# Reshaping a minibinder for an SCP-2 protein

The target is an SCP-2 sterol transfer family protein from Bacteroidota.

Target sequence: MSEITEIEKPSEILKTVDEVIASMQYRFHPENCTNLKAIYQWQLKNPDRNFYISIDCGTFQITEGEHPSPNVTVETDTEVYLKLVNGQMKDVIAVVTGKLRVRGSISTAQKLNRIFI

Starting minibinder: QSPIEKVISEIYREFLKELEEFEEFDEETYRIIIEYTRAYREIKDKNPELAIAILAFLIELLRRRKRQ

A model of the two together, with the target as the first chain:
């Protein structure tokens, strides 16, 4: 019954940060980071959660907690993060409206959009 | 809300409207949008005239990009 307009109902809506992290291996594009070594720190709030993504020349690793010296730090509410990952909000809108704060190298931060699609 | 704050709010909504029409940006344009928006947020209470100028610049940048 609820499946009659499947195109309008995303079947892969991610509801938790754990689901997002588990999905990253399927969204990862190593061809877009072959010359990149960078640490992307996420600081999520409400509920609070910190993890970082280590990109190393076409590979990635996810670690819980805070890295001592990340190249990029992204701070946002967990709800906003989930909307972004689900394509329900554009990242540029989130930054411009203050819902997403990006610190560090802006050019490095932007590369993430091509690395995890 | 003061008259200048109302003007800023109207221009800001126009900026968001223009921005929403894009699917993606090249790296240089994206950097300008992010950096100028950060500057706007930092100064809008201190220098509202400069805030308007920043928003007007961003709107014109976006409109020029639409013509390309």
């Amino acid at each position: 019954m609820s499946e009659i307009t499947e195109i309008e109902k995303p079947s892969e809506i991610l509801k938790t940060v754990d689901e997002v992290i588990a999905s990253m291996q399927y969204r990862f594009h190593p061809e877009n980071c072959t010359n990149l070594k960078a640490i992307y720190q996420w600081q999520l709030k409400n509920p609070d959660r910190n993890f970082y993504i280590s990109i190393d020349c076409g590979t990635f690793q996810i670690t819980e907690g805070e890295h001592p010296s990340p190249n990029v730090t992204v701070e946002t509410d967990t709800e906003v993060y989930l909307k972004l990952v689900n394509g329900q909000m554009k990242d540029v809108i989130a930054v411009v409206t203050g819902k997403l704060r990006v610190r560090g190298s802006i050019s490095t931060a932007q590369k993430l959009n091509r690395i995890f699609i | 809300q003061s008259p200048i704050e109302k003007v800023i709010s109207e221009i800001y909504r126009e900026f968001l409207k223009e921005l929403e029409e894009f699917e993606e940006f090249d790296e240089e344009t994206y950097r300008i949008i992010i950096e100028y928006t950060r500057a706007y947020r930092e100064i809008k209470d201190k220098n509202p005239e400069l805030a308007i100028a920043i928003l007007a610049f961003l709107i014109e940048l976006l409109r020029r990009r639409k013509r390309q």

All structures and outcomes here are computed predictions about the binding interface, not measurements.

## 1. L16I

The binder's Leu16, in helix 1, rests against target Thr97. Swapping it for isoleucine is predicted to be neutral, so the starting design remains the incumbent, or best so far. Ile16 only grazes target Ile93, Val96 and Thr97, but its similar greasiness probably suffices.

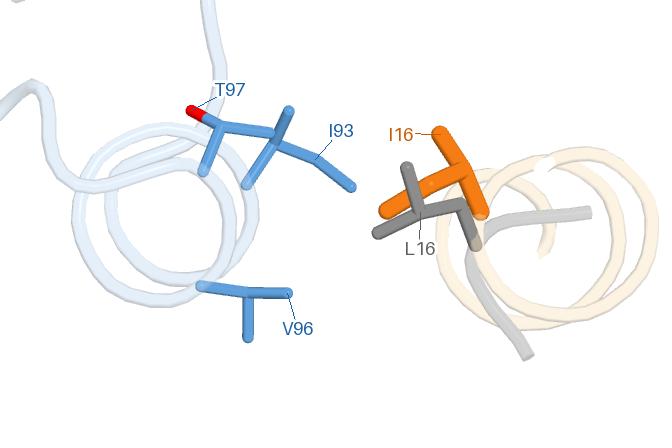
L16I near target Ile93, Val96 and Thr97, with the old side chain gray, the new one orange and target residues blue. Only one of the repeated predictions is pictured each time, with dashes for its possible hydrogen bonds; the text goes by what most predictions agree on, which may be fewer bonds.

## 2. I34A

Ile34, in binder helix 2, leans on target Val95. Trimming it to alanine increases predicted affinity, and this design becomes the incumbent. Ala34 hardly reaches Val95, but the binder shifts: Glu27 gains a hydrogen bond to target Ile106's backbone, while Tyr12 loses one to target Val96. Less bulk may let the helix settle differently.

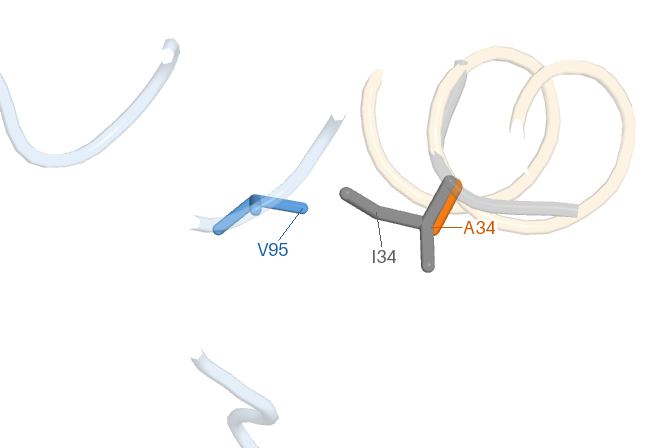
I34A beside target Val95, with the old binder overlaid on the new pose.

## 3. Y12E and K17E

Two helix 1 residues become glutamate: Tyr12, which now skims target Val96 and Thr97, and Lys17, which has no lasting target contact. The modelled interaction gets much weaker. Neither glutamate engages the target. Charge may be unwelcome near Val96, though the swaps cannot be judged separately.

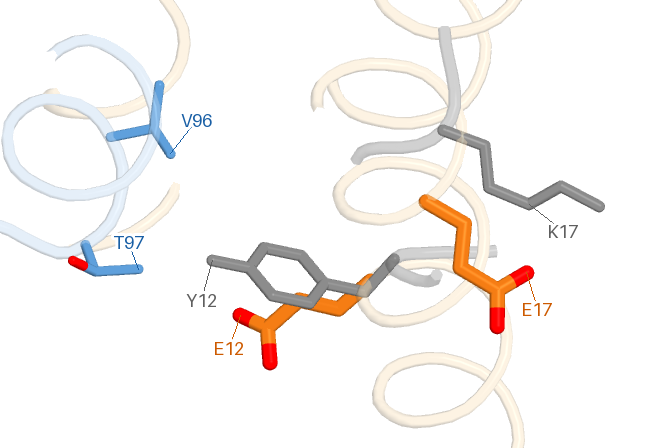
Y12E and K17E, with target Val96 and Thr97.

## 4. Y12F

This swap removes only the hydroxyl from Tyr12, in light contact with target Val96 and Thr97. It is predicted to be beneficial and is carried forward. Phe12 packs against both residues, suggesting that a plain nonpolar ring suits their methyl groups.

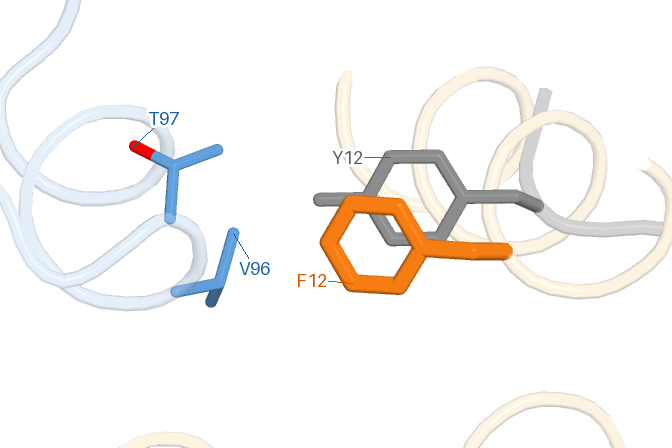
Y12F beside target Val96 and Thr97.

## 5. E27W

Glu27, in helix 2, lies against target Ile106 and Ser107. With tryptophan there, the design is less likely to bind, by the model. Trp27 keeps Ser107 but loses Ile106, as does the binder's Tyr30, so the large ring may fit poorly.

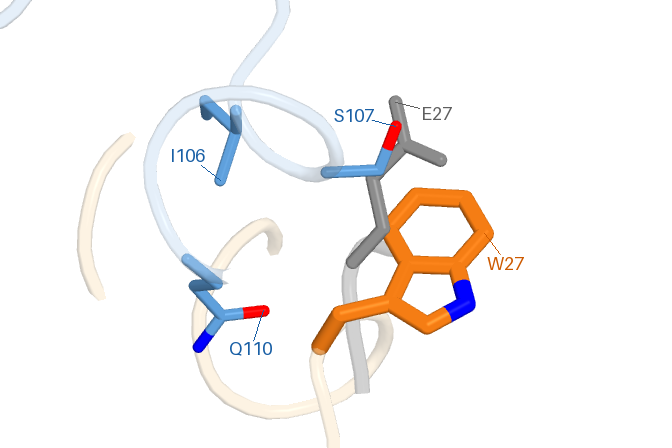
E27W with target Ile106, Ser107 and Gln110.

## 6. F15W

Phe15, which presses on target Val96 from helix 1, grows into tryptophan. Predicted affinity decreases sharply. Despite its size, Trp15 only brushes Val96, so ring shape seems to matter more than added surface.

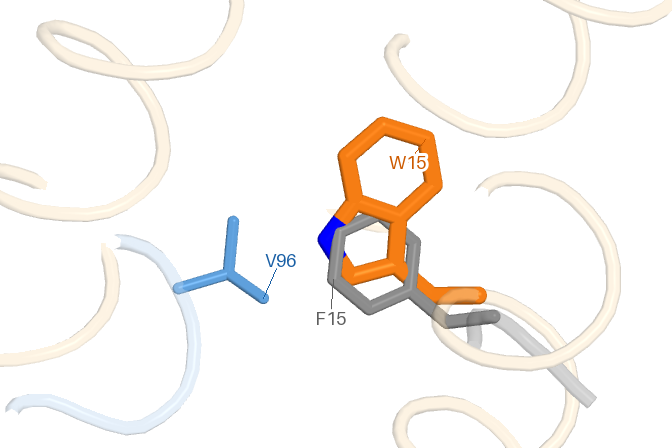
F15W beside target Val96.

## 7. R41G

Arg41, in helix 2, hydrogen-bonds to the backbone of target Val95 and Val96 and lies along Thr97 and Gly98. Swapping it for glycine is predicted to be strongly deleterious. Gly41 keeps none of these contacts. Losing arginine's hold on backbone carbonyls is the likely cause, and glycine may also loosen the helix.

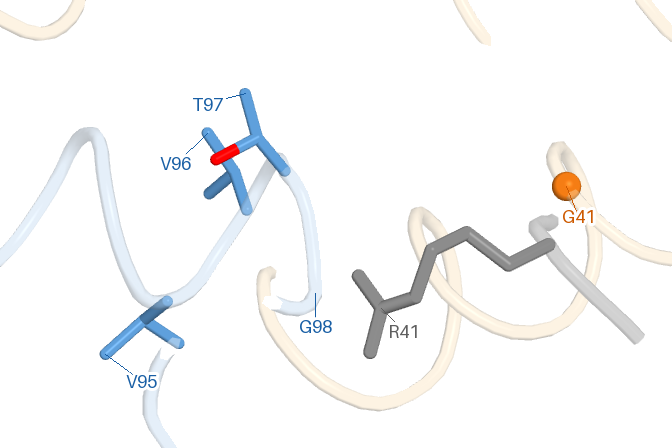
R41G with target Val95 through Gly98.

## 8. F22Y and R41M

Loop residue Phe22, just within reach of target Lys90, becomes tyrosine, while methionine replaces the backbone-bonding Arg41. The modelled interaction weakens greatly. Tyr22's backbone hydrogen-bonds to Lys90, and Met41 merely rests on target Thr97. Methionine's lack of side-chain hydrogen bond donors is a plausible cause, though neither swap is isolated.

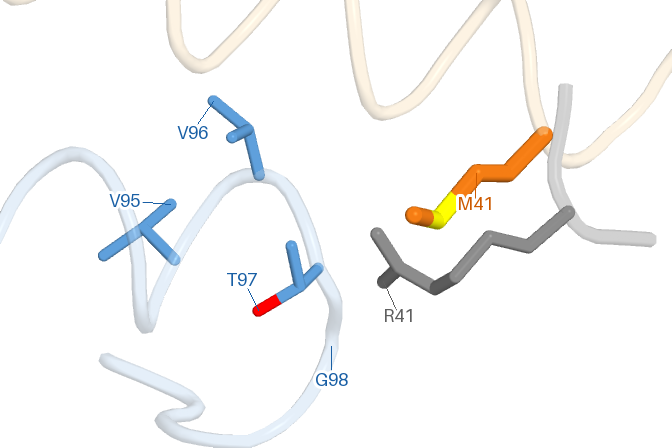
R41M with target Val95 through Gly98.

## 9. R31K and R41Q

In helix 2, Arg31, which grazes target Ile106, becomes lysine, and Arg41, spanning target Val95 to Gly98, becomes glutamine. By the model, this design is far less likely to bind. Lys31 packs against Ile106, while Gln41 retains only the bond to Val96's backbone. Glutamine may be too short, although Lys31 could share the blame.

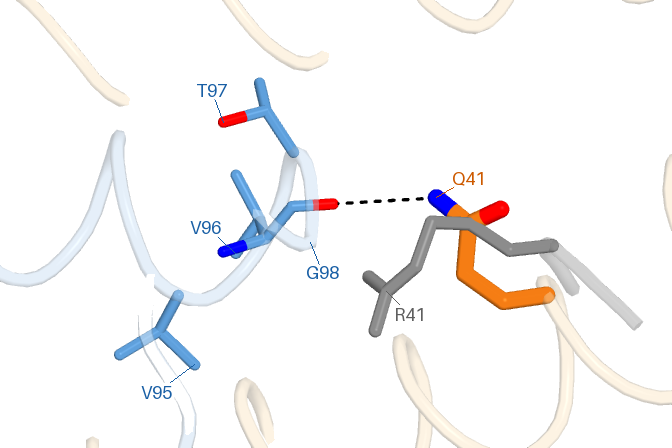
R41Q with target Val95 through Gly98.

## 10. E27R

Arginine reverses the charge of Glu27, which sits against target Ile106 and Ser107. Predicted affinity decreases. Like tryptophan, Arg27 holds Ser107 but loses Ile106, hinting that larger side chains cannot match glutamate's fit.

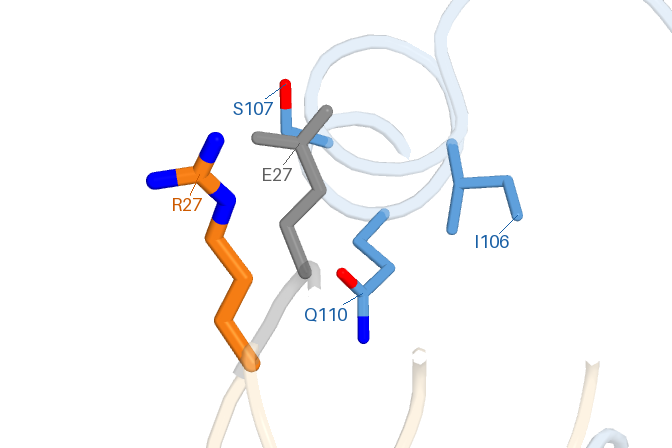
E27R with target Ile106, Ser107 and Gln110.

## 11. F22T and R41Y

Threonine replaces Phe22, at the edge of target Lys90, and tyrosine replaces Arg41 along target Val95 to Gly98. The pair is predicted to be highly deleterious. Thr22's backbone bonds to Lys90, and Tyr41 bonds to Val96's backbone but loses arginine's other contacts. A rigid ring probably imitates arginine poorly, though the loop swap may contribute.

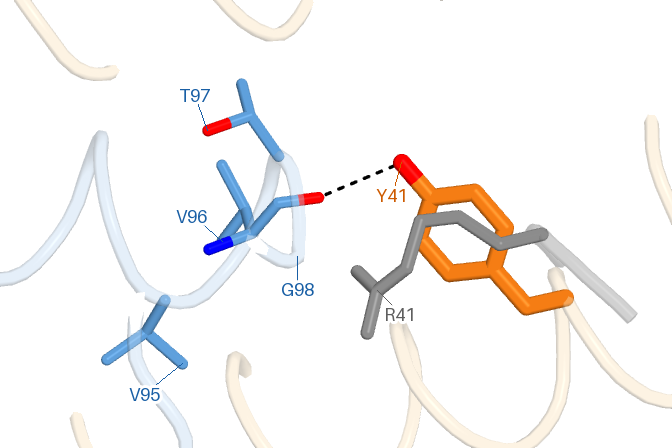
R41Y with target Val95 through Gly98.

## 12. I4E

Ile4, early in helix 1 and without stable target contacts, becomes glutamate. Predicted affinity is essentially unchanged, and the incumbent stays. Glu4 is also away from the target, which probably explains the tolerance.

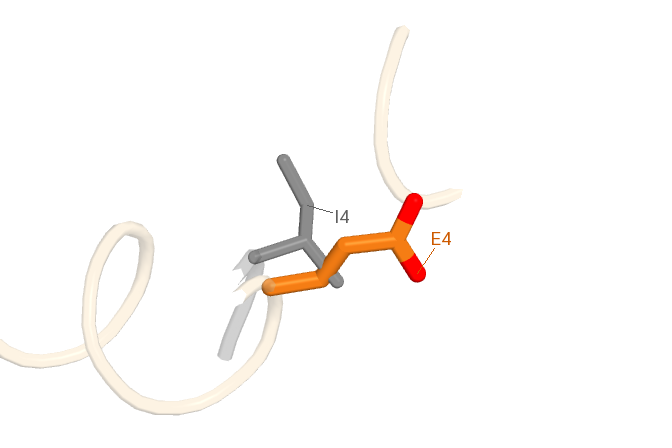
I4E, with no target residue close enough to draw.

## 13. T37I

Thr37, in helix 2, sits against target Val96. With isoleucine in its place, the modelled interaction gets far weaker. Ile37 still touches Val96, but the binder's Phe12 no longer does. Added bulk or the missing hydroxyl could be responsible.

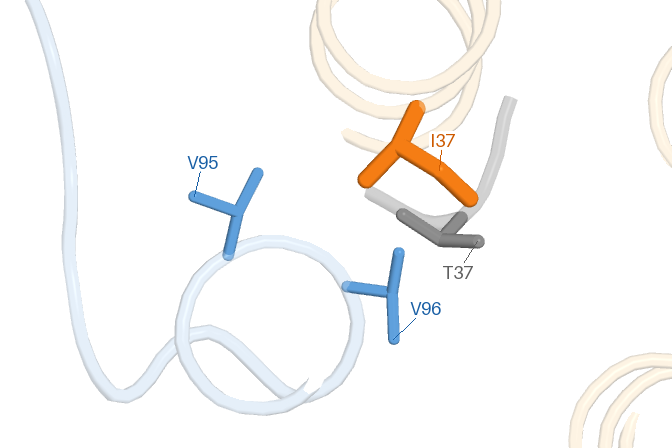
T37I beside target Val95 and Val96.

## 14. T37V

Valine keeps roughly the shape that Thr37 presents to target Val96, trading a hydroxyl for a methyl. Predicted affinity drops steeply. Val37 still meets Val96, so that contact does not explain the result. Taken with isoleucine, it suggests that threonine's polarity matters more than size.

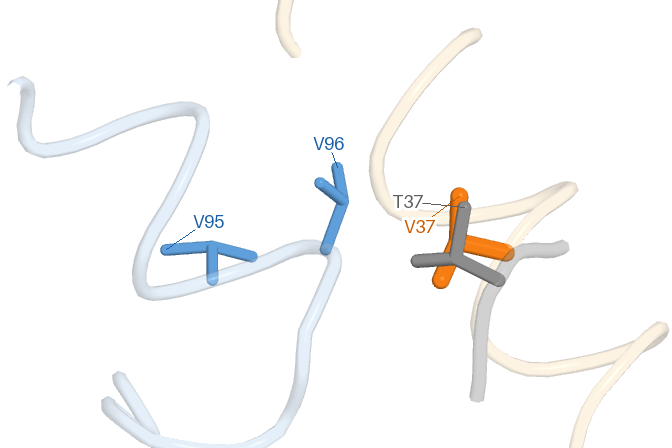
T37V beside target Val95 and Val96.

## 15. F25D

Loop residue Phe25 covers target Val92, and its backbone hydrogen-bonds to target Gln110. An aspartate here is predicted to be deleterious. Asp25 makes no lasting target contact, probably because a short, charged group is a poor partner for valine.

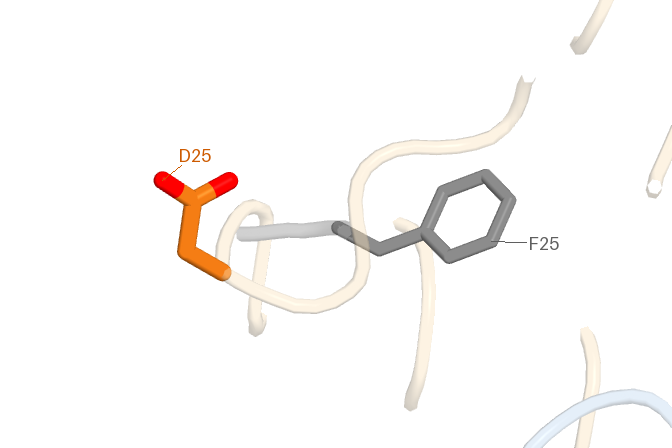
F25D, with the old binder overlaid on the new pose and no target residue close enough to draw.

## 16. E20T and A39I

Glu20, in helix 1, forms a salt bridge and a backbone hydrogen bond with target Lys90 and touches Ile93. It becomes threonine, while Ala39, off the interface in helix 2, becomes isoleucine. The modelled interaction gets stronger, and both swaps join the incumbent.

Thr20 nestles against Lys90 and Ile93, and Ile39 stays clear of the target. The binder's Glu24 gains a salt bridge to target Arg114, and Glu27 bonds to target Ile106's backbone again. These gains may outweigh the lost bridge, but neither swap can claim the credit alone.

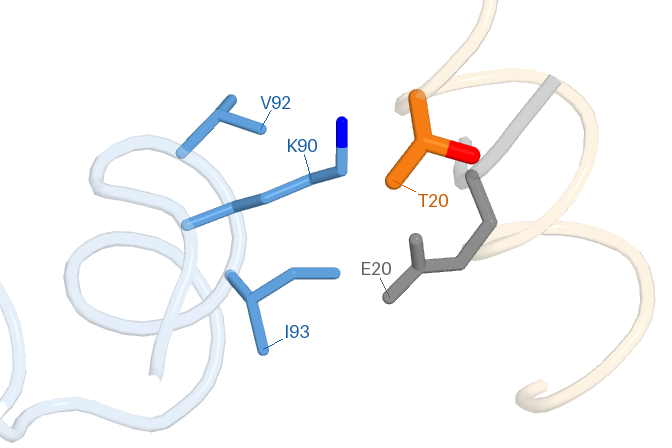
E20T with target Lys90, Val92 and Ile93.

## 17. E27D and Y30Q

Glu27, now bonded to the backbone of target Ile106 and Ser107, shortens to aspartate. Its helix 2 neighbor Tyr30, lying across target Val95 and Ile106, becomes glutamine. The model makes binding far less likely. The binder shifts, and both new residues contact target Gln110 instead. Lost reach, lost aromatic packing or both may be the cause.

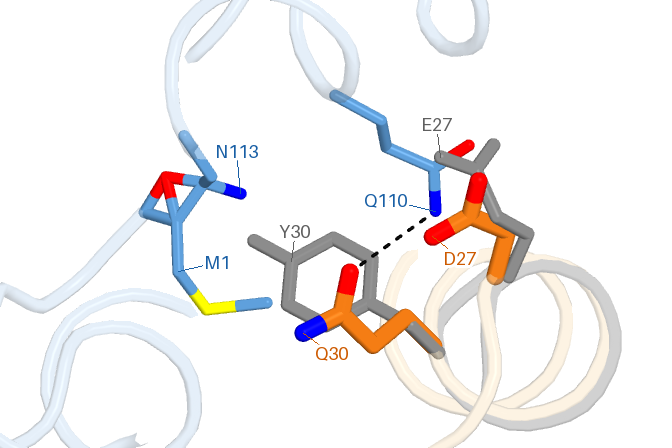
E27D and Y30Q with target Met1, Gln110 and Asn113, the old binder overlaid on the new pose.

## 18. L16D

Leu16, by now only brushing target Val96, becomes aspartate. A large decrease in predicted affinity follows. Asp16 scarcely reaches target Ile93, and the binder's Phe12 loses target Thr97. Since isoleucine is tolerated in design 1, the likely problem is charge beside a nonpolar patch.

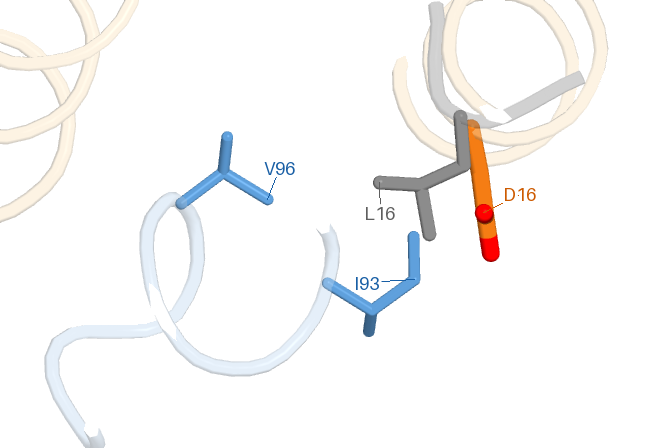
L16D near target Ile93 and Val96.

## 19. T37I and R41E

Thr37, against target Val96, becomes isoleucine, and Arg41, bonded to that valine's backbone, becomes glutamate. The combination is predicted to be severely deleterious. The binder cannot be placed reliably, so its contacts are unknown. T37I is already costly alone in design 13, and glutamate presumably cannot replace arginine as a hydrogen bond donor.

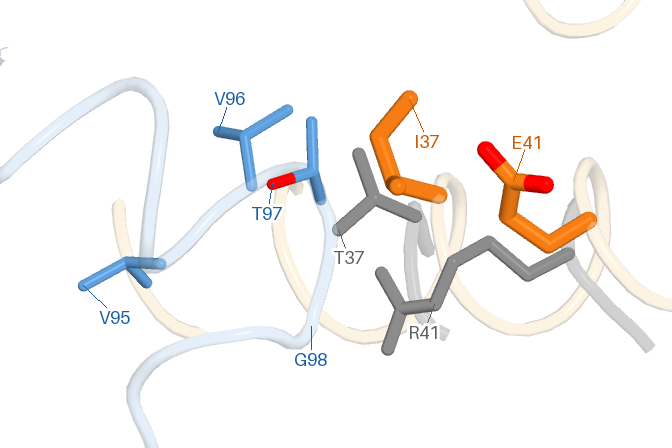
R41E and T37I with target Val95 through Gly98.

## What this target wants

The best design is number 16, carrying I34A, Y12F, E20T and A39I. Its interface is confidently predicted, and by the model it is far more likely to bind than the start.

Final sequence: QSPIEKVISEIFREFLKELTEFEEFDEETYRIIAEYTRIYREIKDKNPELAIAILAFLIELLRRRKRQ

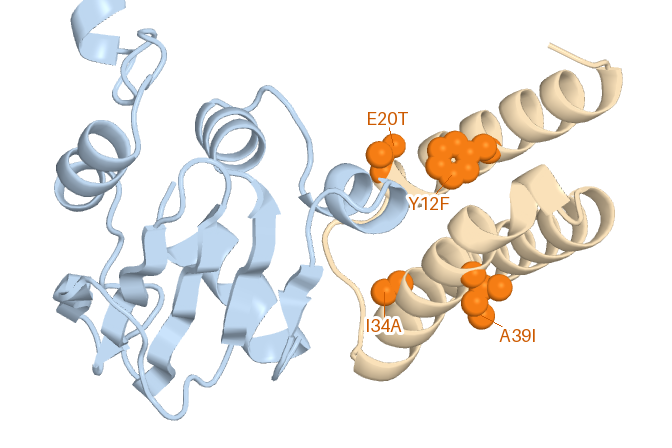
The final complex, with the target pale blue, the binder pale orange and side chains that differ from the start as orange spheres.

The predictions favor nonpolar cover for target Val92, Ile93, Val95, Val96 and Thr97. The binder supplies it through Phe12, Phe15, Leu19, Phe25 and Tyr30, with Thr20 at the edge. Phenylalanine is preferred to tyrosine at position 12 and to tryptophan at 15, and a small alanine to isoleucine at 34.

They also favor particular polar side chains on the binder: Arg41 reaching the backbone of target Val96, Glu27 reaching that of target Ile106 and Ser107, and Thr37 against Val96. The binder's Glu24 adds a salt bridge to target Arg114, though it is never swapped.

By the model, the things to avoid are negative charge at binder positions 16 and 25 (and possibly 12), bulkier residues at 15 or 27, and valine or isoleucine at 37. Every design that replaces Arg41, alone or alongside another swap, is predicted to bind much more weakly.